The starting design was a 76-residue minibinder that lay against a WYL domain-containing protein from Enterobacteriaceae, pairing one of its strands with a strand of the target.

Target sequence: MSAIEQKGQVKVTYASMENPEGISRTLSPTVIITVNGRQHVRAYDWGSSAFKDFVLSRFLDLPELIVPAPAPPRKDTAWEVIIPVRFIANPTLNKAQQEVIKRDYLLEPSEFNIRAPMIFYLCPENNLPKTDDEYAQATDASSHGPFIYPVLAVHAQTGEPIHKYRHAGER

Starting binder sequence: MLVLSMSDDDPGREILIFPGPDGRLRPFVIDYFGPGPLPPEVRRANRRRFRREFRRLSPERRREVRRLLRRLRRQR

Predicted starting complex, target first:
């Protein structure tokens, strides 16, 4: 919290499934995000020169605050990209099935505006395809995929699958 | 599906209400602490959409939404 207010850097030890004992990272935090009760920190990661989201509970030690920071992080241009999302019954289902899904999920008109980086949470939290491979499965009429993904999310204006916008605005 | 923006102060809050596989309404909630709330015009658009979709719900579904929103407010 203090680093966000002072726009400072922190050194932390962050655990991941790849490195469960933790790796030292230097971060410039910009916002704290709670998604369905789980807290995340969005921060510029100086080691990778990119903005990333970190699960707050995975910080293993007290952060070492560096104030004033040696340099400001780059602008988080992706954070400012707003994507209009439309939720539809999967069109690979037949029309009668689509009507069942529209009623079950209270679709149409189901649109909502979201920051591009939040698409990374939207898709897994709501059983939406989050990769090209999952989308291909969802739209394969010869497979069980359309029943696994009875609702799809698309860009409200282009009609493209929403997961394709998860990196929008990144430098 | 219902979308509600609640962002008077810190934290900003965005709520998506979506039926789960069991037919019960489930929230998808994002809270922003710091410079995170959506722009005011986007929040207004989300609220207009919420009101429109809420009016289309059955009385039973509207009661369910109200109970859910009361629960979420207690958790703030």
């Amino acid at each position: 919290m203090s680093a966000i207010e002072q726009k400072g850097q922190v050194k932390v030890t962050y655990a991941s499934m790849e490195n469960p004992e933790g790796i030292s990272r230097t971060l410039s935090p910009t916002v704290i995000i709670t998604v369905n009760g789980r807290q995340h920190v969005r921060a510029y990661d100086w080691g990778s020169s990119a903005f990333k989201d970190f699960v707050l509970s995975r910080f293993l030690d007290l952060p070492e605050l560096i104030v004033p920071a040696p340099a400001p992080p780059r602008k988080d241009t992706a954070w400012e990209v707003i994507i209009p999302v439309r939720f539809i019954a999967n069109p690979t289902l037949n029309k009668a099935q689509q009507e069942v899904i529209k009623r079950d999920y209270l679709l149409e008109p189901s649109e909502f505006n979201i920051r591009a980086p939040m698409i990374f949470y939207l898709c897994p939290e709501n059983n939406l395809p989050k990769t090209d491979d999952e989308y291909a499965q969802a739209t394969d009429a010869s497979s069980h995929g359309p029943f696994i993904y009875p609702v799809l999310a698309v860009h409200a204006q282009t009609g493209e699958p929403i997961h394709k916008y998860r990196h929008a605005g990144e430098r | 599906m219902l979308v509600l923006s609640m962002s008077d102060d810190d934290p900003g809050r965005e709520i998506l209400i979506f039926p789960g596989p069991d037919g019960r309404l489930r929230p998808f909630v994002i809270d922003y602490f710091g410079p995170g709330p959506l722009p005011p015009e986007v929040r207004r658009a989300n609220r207009r959409r919420f009101r429109r979709e809420f009016r289309r719900l059955s009385p039973e579904r509207r009661r369910e939404v109200r109970r859910l929103l009361r629960r979420l407010r207690r958790q703030r």

The binder's third strand and the loop after it made backbone hydrogen bonds to target I32, T34 and N36, while binder F28 nestled among target V35, Y121, L122 and E125. The binder's N-terminus and second strand covered a hydrophobic patch that included target F87, Y105, L106 and F112, and its first helix ran past target E108, E111 and N113. All structures and outcomes here were computed, and none was measured.

The first variant, R52Q+R56H+L57K, was neither a better nor a poorer predicted binder than the start, which remained the reference, meaning the best design so far. Binder H56 lost the arginine's hydrogen bond to the backbone of target E108, K57 leaned on target L106 as leucine had, and position 52 made no lasting contact either way. That hydrogen bond appeared dispensable.

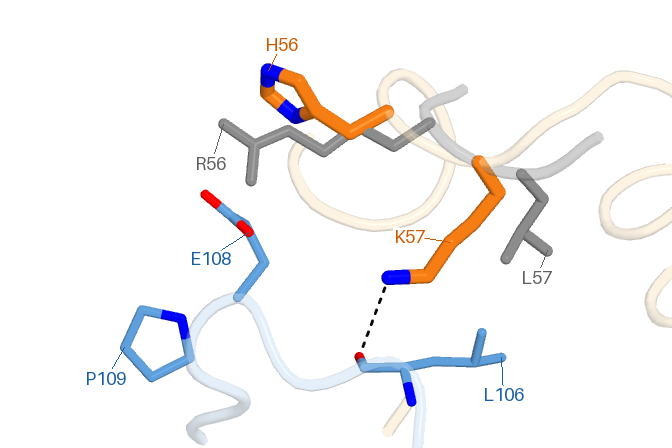
L57K and R56H beside target L106, E108 and P109, with old side chains in gray, new ones in orange and target residues in blue. These views use one predicted model apiece and draw its polar contacts as dashes; the text follows the consensus of the predictions, so the two can differ.

F18W gave a better predicted binder and became the reference. On the binder's second strand, phenylalanine had touched target Y105 and V151. Tryptophan kept both and reached target F87, L107 and N126, hydrogen bonding to the last. Its larger ring and NH group probably suited this greasy patch with a polar rim.

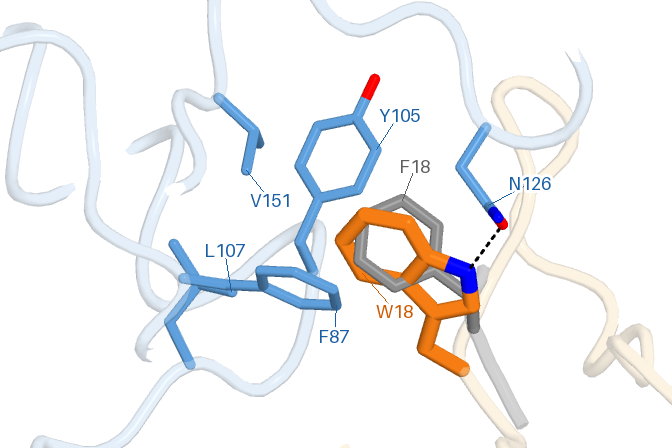
F18W among target F87, Y105, L107, N126 and V151.

W18F+P27Y+P37G was a better predicted binder too, and all three replacements were kept. The pose shifted, leaving the restored F18 against target E125 and N126. Binder P27 had only grazed target N36, whereas Y27 rested on it and hydrogen bonded to it and to target G37. Unlike proline, tyrosine has a backbone NH to offer a neighboring strand. Binder G37 lost a backbone bond to target R115, which formed a salt bridge with binder E14. This variant alone could not apportion the credit.

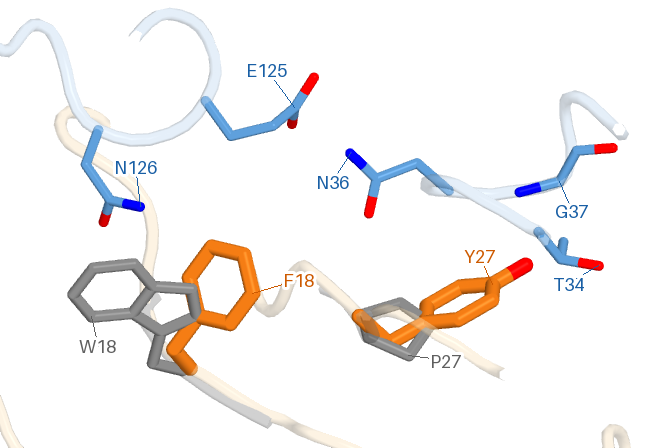
W18F and P27Y near target T34, N36, G37, E125 and N126, with the old binder laid onto the new pose.

With Y32L came a better predicted binder and a new reference. Leucine preserved this third-strand position's contacts with target V31 and W79 while giving up tyrosine's hydrogen bonds to target W79 and R115. A compact nonpolar side chain may simply have fitted more comfortably.

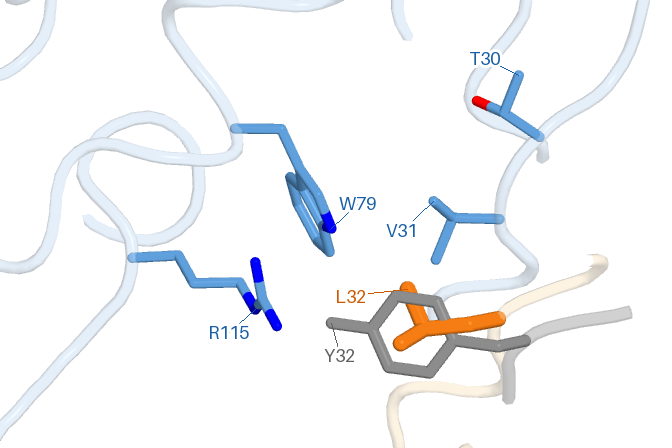
Y32L beside target T30, V31, W79 and R115.

Q75R left predicted binding about level and was dropped. Neither side chain, at the end of the binder's second helix, had a lasting contact with the target.

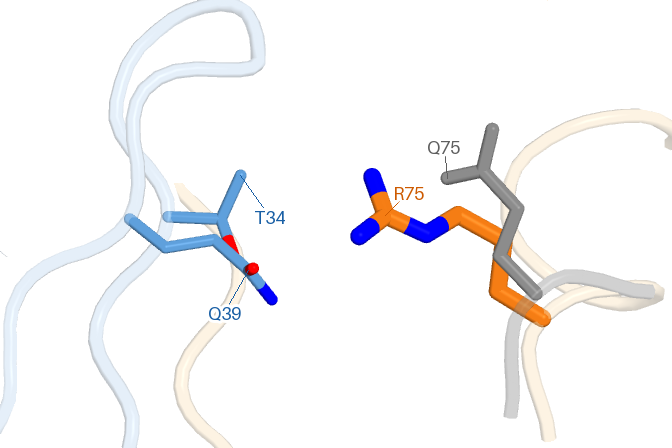
Q75R, shown with target T34 and Q39.

R26K made a comparable predicted binder, so the reference kept its arginine. On the third strand, lysine reproduced the contact with target N36, along with the salt bridge to target E125 and the hydrogen bond to its backbone. Either long, positive side chain seemed to serve.

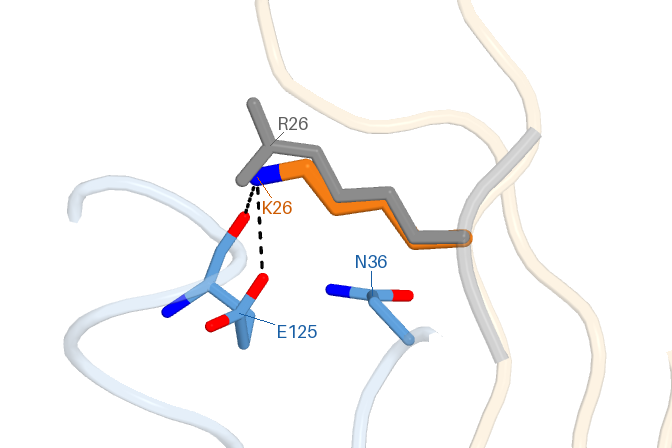
R26K next to target N36 and E125.

V3I+S5P+R49Q produced a better predicted binder and was carried forward. Binder I3 sat on target F87 and F112 as valine had, with slightly more hydrocarbon to offer. In the first helix, Q49 retained the bond to the backbone of target E111 but shed arginine's packing against target E111 and F112. Position 5 had no persistent contact before or after. The contacts did not reveal which replacement helped.

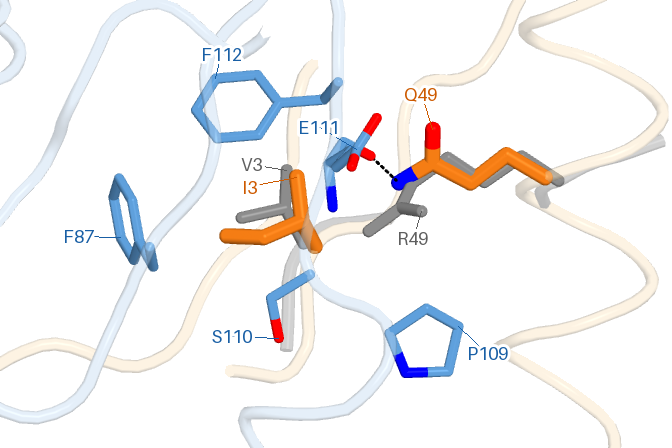
R49Q and V3I with target F87, P109, S110, E111 and F112.

L2A+V29A+L38F was a poorer predicted binder and was set aside. Binder A29 maintained its backbone pairing with target T34, and F38 settled against target I82 and R115, which leucine had only brushed. Position 2 stayed marginal, but neighboring M1 lost its contact with target F87 and its bonds to target L106 and S110. A loosened N-terminus may have outweighed the added packing.

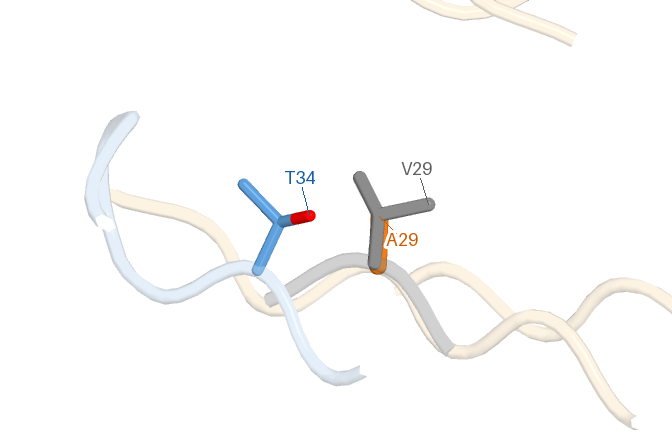
V29A opposite target T34.

Predicted binding hardly moved with L16Y, which was not adopted. This second-strand position traded contact with target F112 for contact with target I114 and a hydrogen bond to the backbone of target N113, apparently an even exchange.

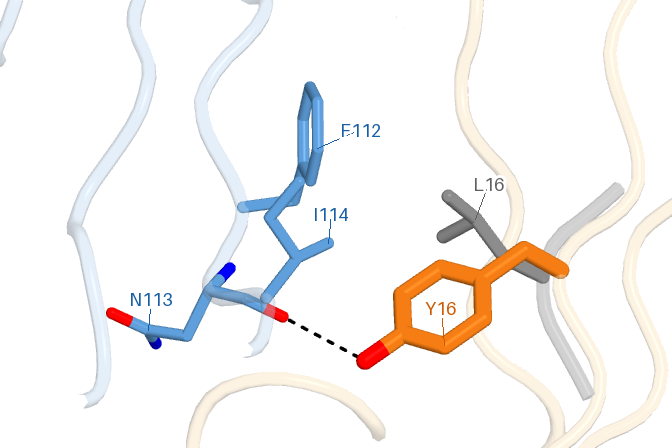
L16Y near target F112, N113 and I114.

E14Y+Y27R+D31E yielded a far poorer predicted binder, and the reference stood. Binder Y14 could not form glutamate's salt bridge with target R115, and R27 lost the hydrogen bonds to target N36 and G37. As the pose shifted, the backbone partner of binder position 31 changed from target I32 to T34. The strand seemed to have slipped out of register, though no single replacement could be blamed.

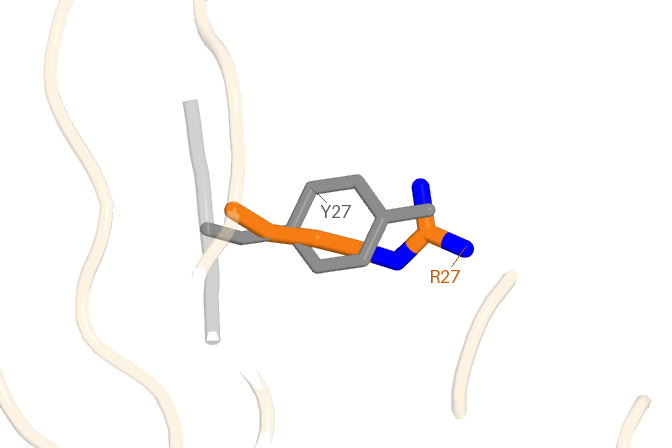
Y27R, with the old binder laid onto the new pose and no target residue near enough to draw.

M1Y+Y27L+Q49Y was also a much poorer predicted binder and was discarded. Binder M1 had lain against target F87 and Y105 while its backbone bonded to target Y105, L106 and S110; tyrosine merely skimmed that region. L27 kept its backbone bonds to target N36 but lost the packing there and the bond to target G37. Y49 swapped a hydrogen bond for contact with target S110 and E111. Any of these losses could have contributed.

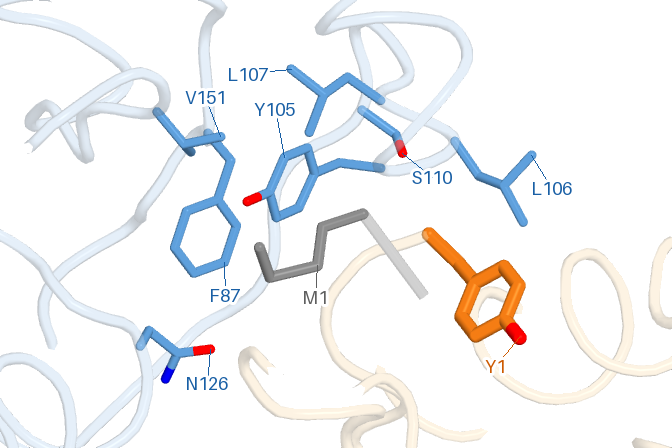
M1Y with target residues including F87, Y105, L106, L107 and S110.

F18E alone made a far poorer predicted binder and was not kept. Phenylalanine had rested on target E125 and N126, whereas glutamate scarcely reached N126, and the salt bridge between binder R26 and target E125 disappeared. Putting a negative charge near an acidic target residue, while removing an aromatic surface, was the likely cost.

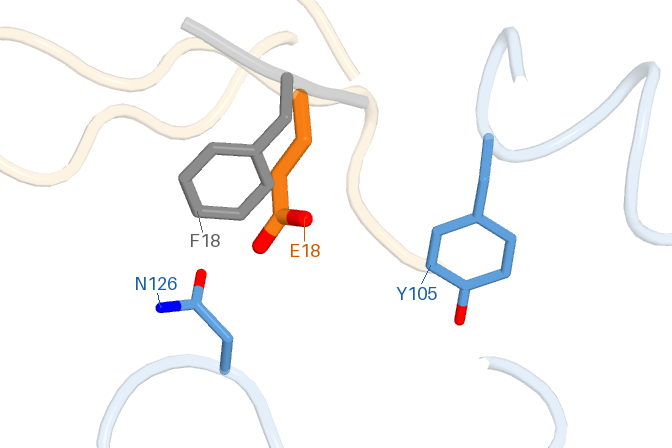
F18E near target Y105 and N126, with the old binder laid onto the new pose.

After L2T, the design was a much poorer predicted binder, so leucine stayed. It had only lightly touched target Y105 and L106. Threonine instead met target F87, and binder M1 lost its backbone bond to target S110. These small changes did not explain so large a drop, although leucine may have helped position the N-terminal loop.

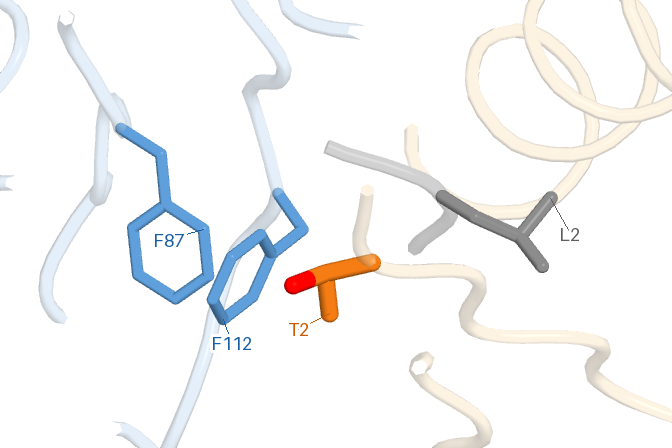
L2T beside target F87 and F112.

I3E+F28Y+E53I was a far poorer predicted binder and went no further. Binder E3 left target F87 and F112, a nonpolar surface ill suited to a charge, and M1 lost its hold on target F87 and its backbone pairing with target Y105 and L106. Y28 gained a hydrogen bond to the backbone of target L122 but lost contact with target Y121 and E125, while position 53 remained peripheral. Disruption of either hydrophobic site was a plausible cause.

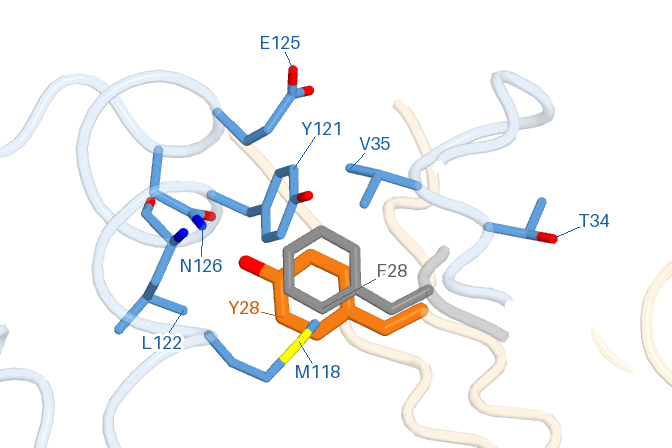
F28Y among target residues including V35, M118, Y121, L122 and E125.

Q49I was about as good a predicted binder as the reference, which stayed in place. Isoleucine could not hydrogen bond to the backbone of target E111 as glutamine had. Further along the helix, binder R56 gained bonds to target L106 and P109, perhaps compensating.

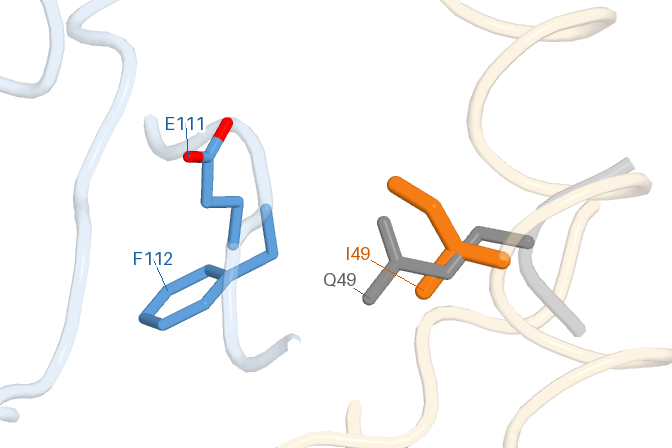
Q49I next to target E111 and F112.

L16I made little difference to predicted binding and was left out. Leucine's contact with target F112 vanished with nothing in its place, suggesting, as L16Y had, that this contact mattered little.

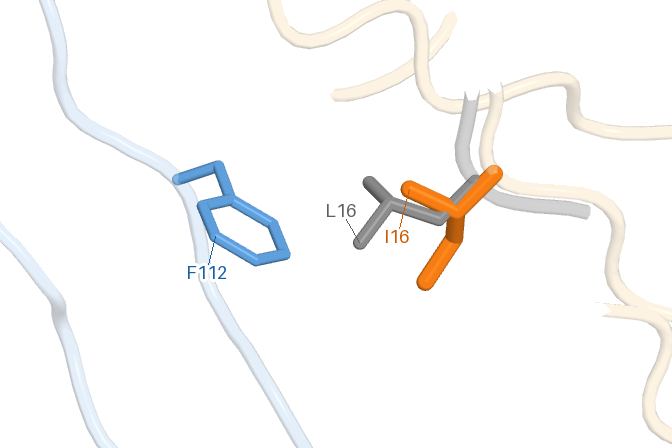
L16I, shown with target F112.

Y27P resulted in a far poorer predicted binder and was rejected. Proline lost the hydrogen bonds to target N36 and G37, the pose shifted, and binder V29 paired with target N36 as it had at the start. The salt bridge from binder E14 to target R115 also broke. This isolated reversal supported the idea that position 27 helped set the strand register.

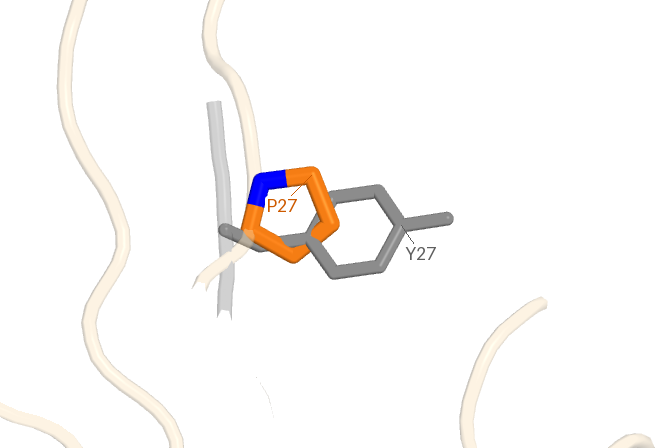
Y27P, with the old binder laid onto the new pose and no target residue within drawing range.

The best design overall carried V3I+S5P+P27Y+Y32L+P37G+R49Q. It was a far better predicted binder than the start, with a confidently modelled interface.

Final binder sequence: MLILPMSDDDPGREILIFPGPDGRLRYFVIDLFGPGGLPPEVRRANRRQFRREFRRLSPERRREVRRLLRRLRRQR

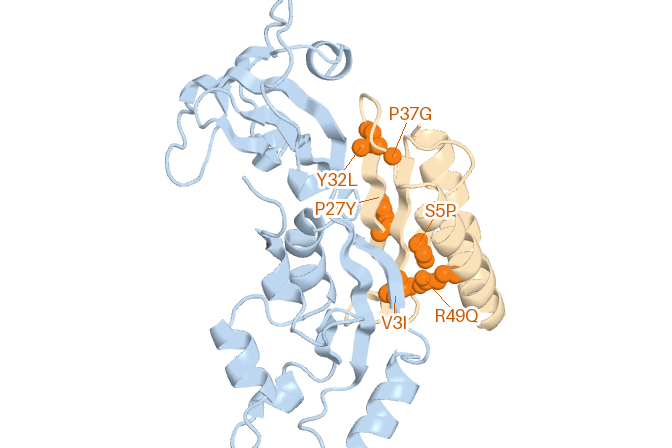
The whole final complex, with the target in pale blue, the binder in pale orange and side chains that differ from the start as orange spheres.

The predictions favored a binder strand paired along target T30 to N36, through the backbones of binder positions 27, 29, 31 and 33. Tyrosine was the preferred residue at 27, and leucine did better than tyrosine at 32. Around that strand, the best design placed F28 in the hydrophobic site by target V35 and L122, an aromatic ring at 18, a positive side chain at 26 facing target E125, and E14 opposite target R115. It also kept a nonpolar N-terminus, with M1 and I3 on target F87 and leucine between them. Binder positions 16, 49 and 75 tolerated the single replacements tried.

The clearest things to avoid were proline at binder position 27, glutamate at 18 and threonine at 2. More tentatively, the combined variants argued against a charge at 3 and against changes that dislodged M1 or moved the strand out of its final register.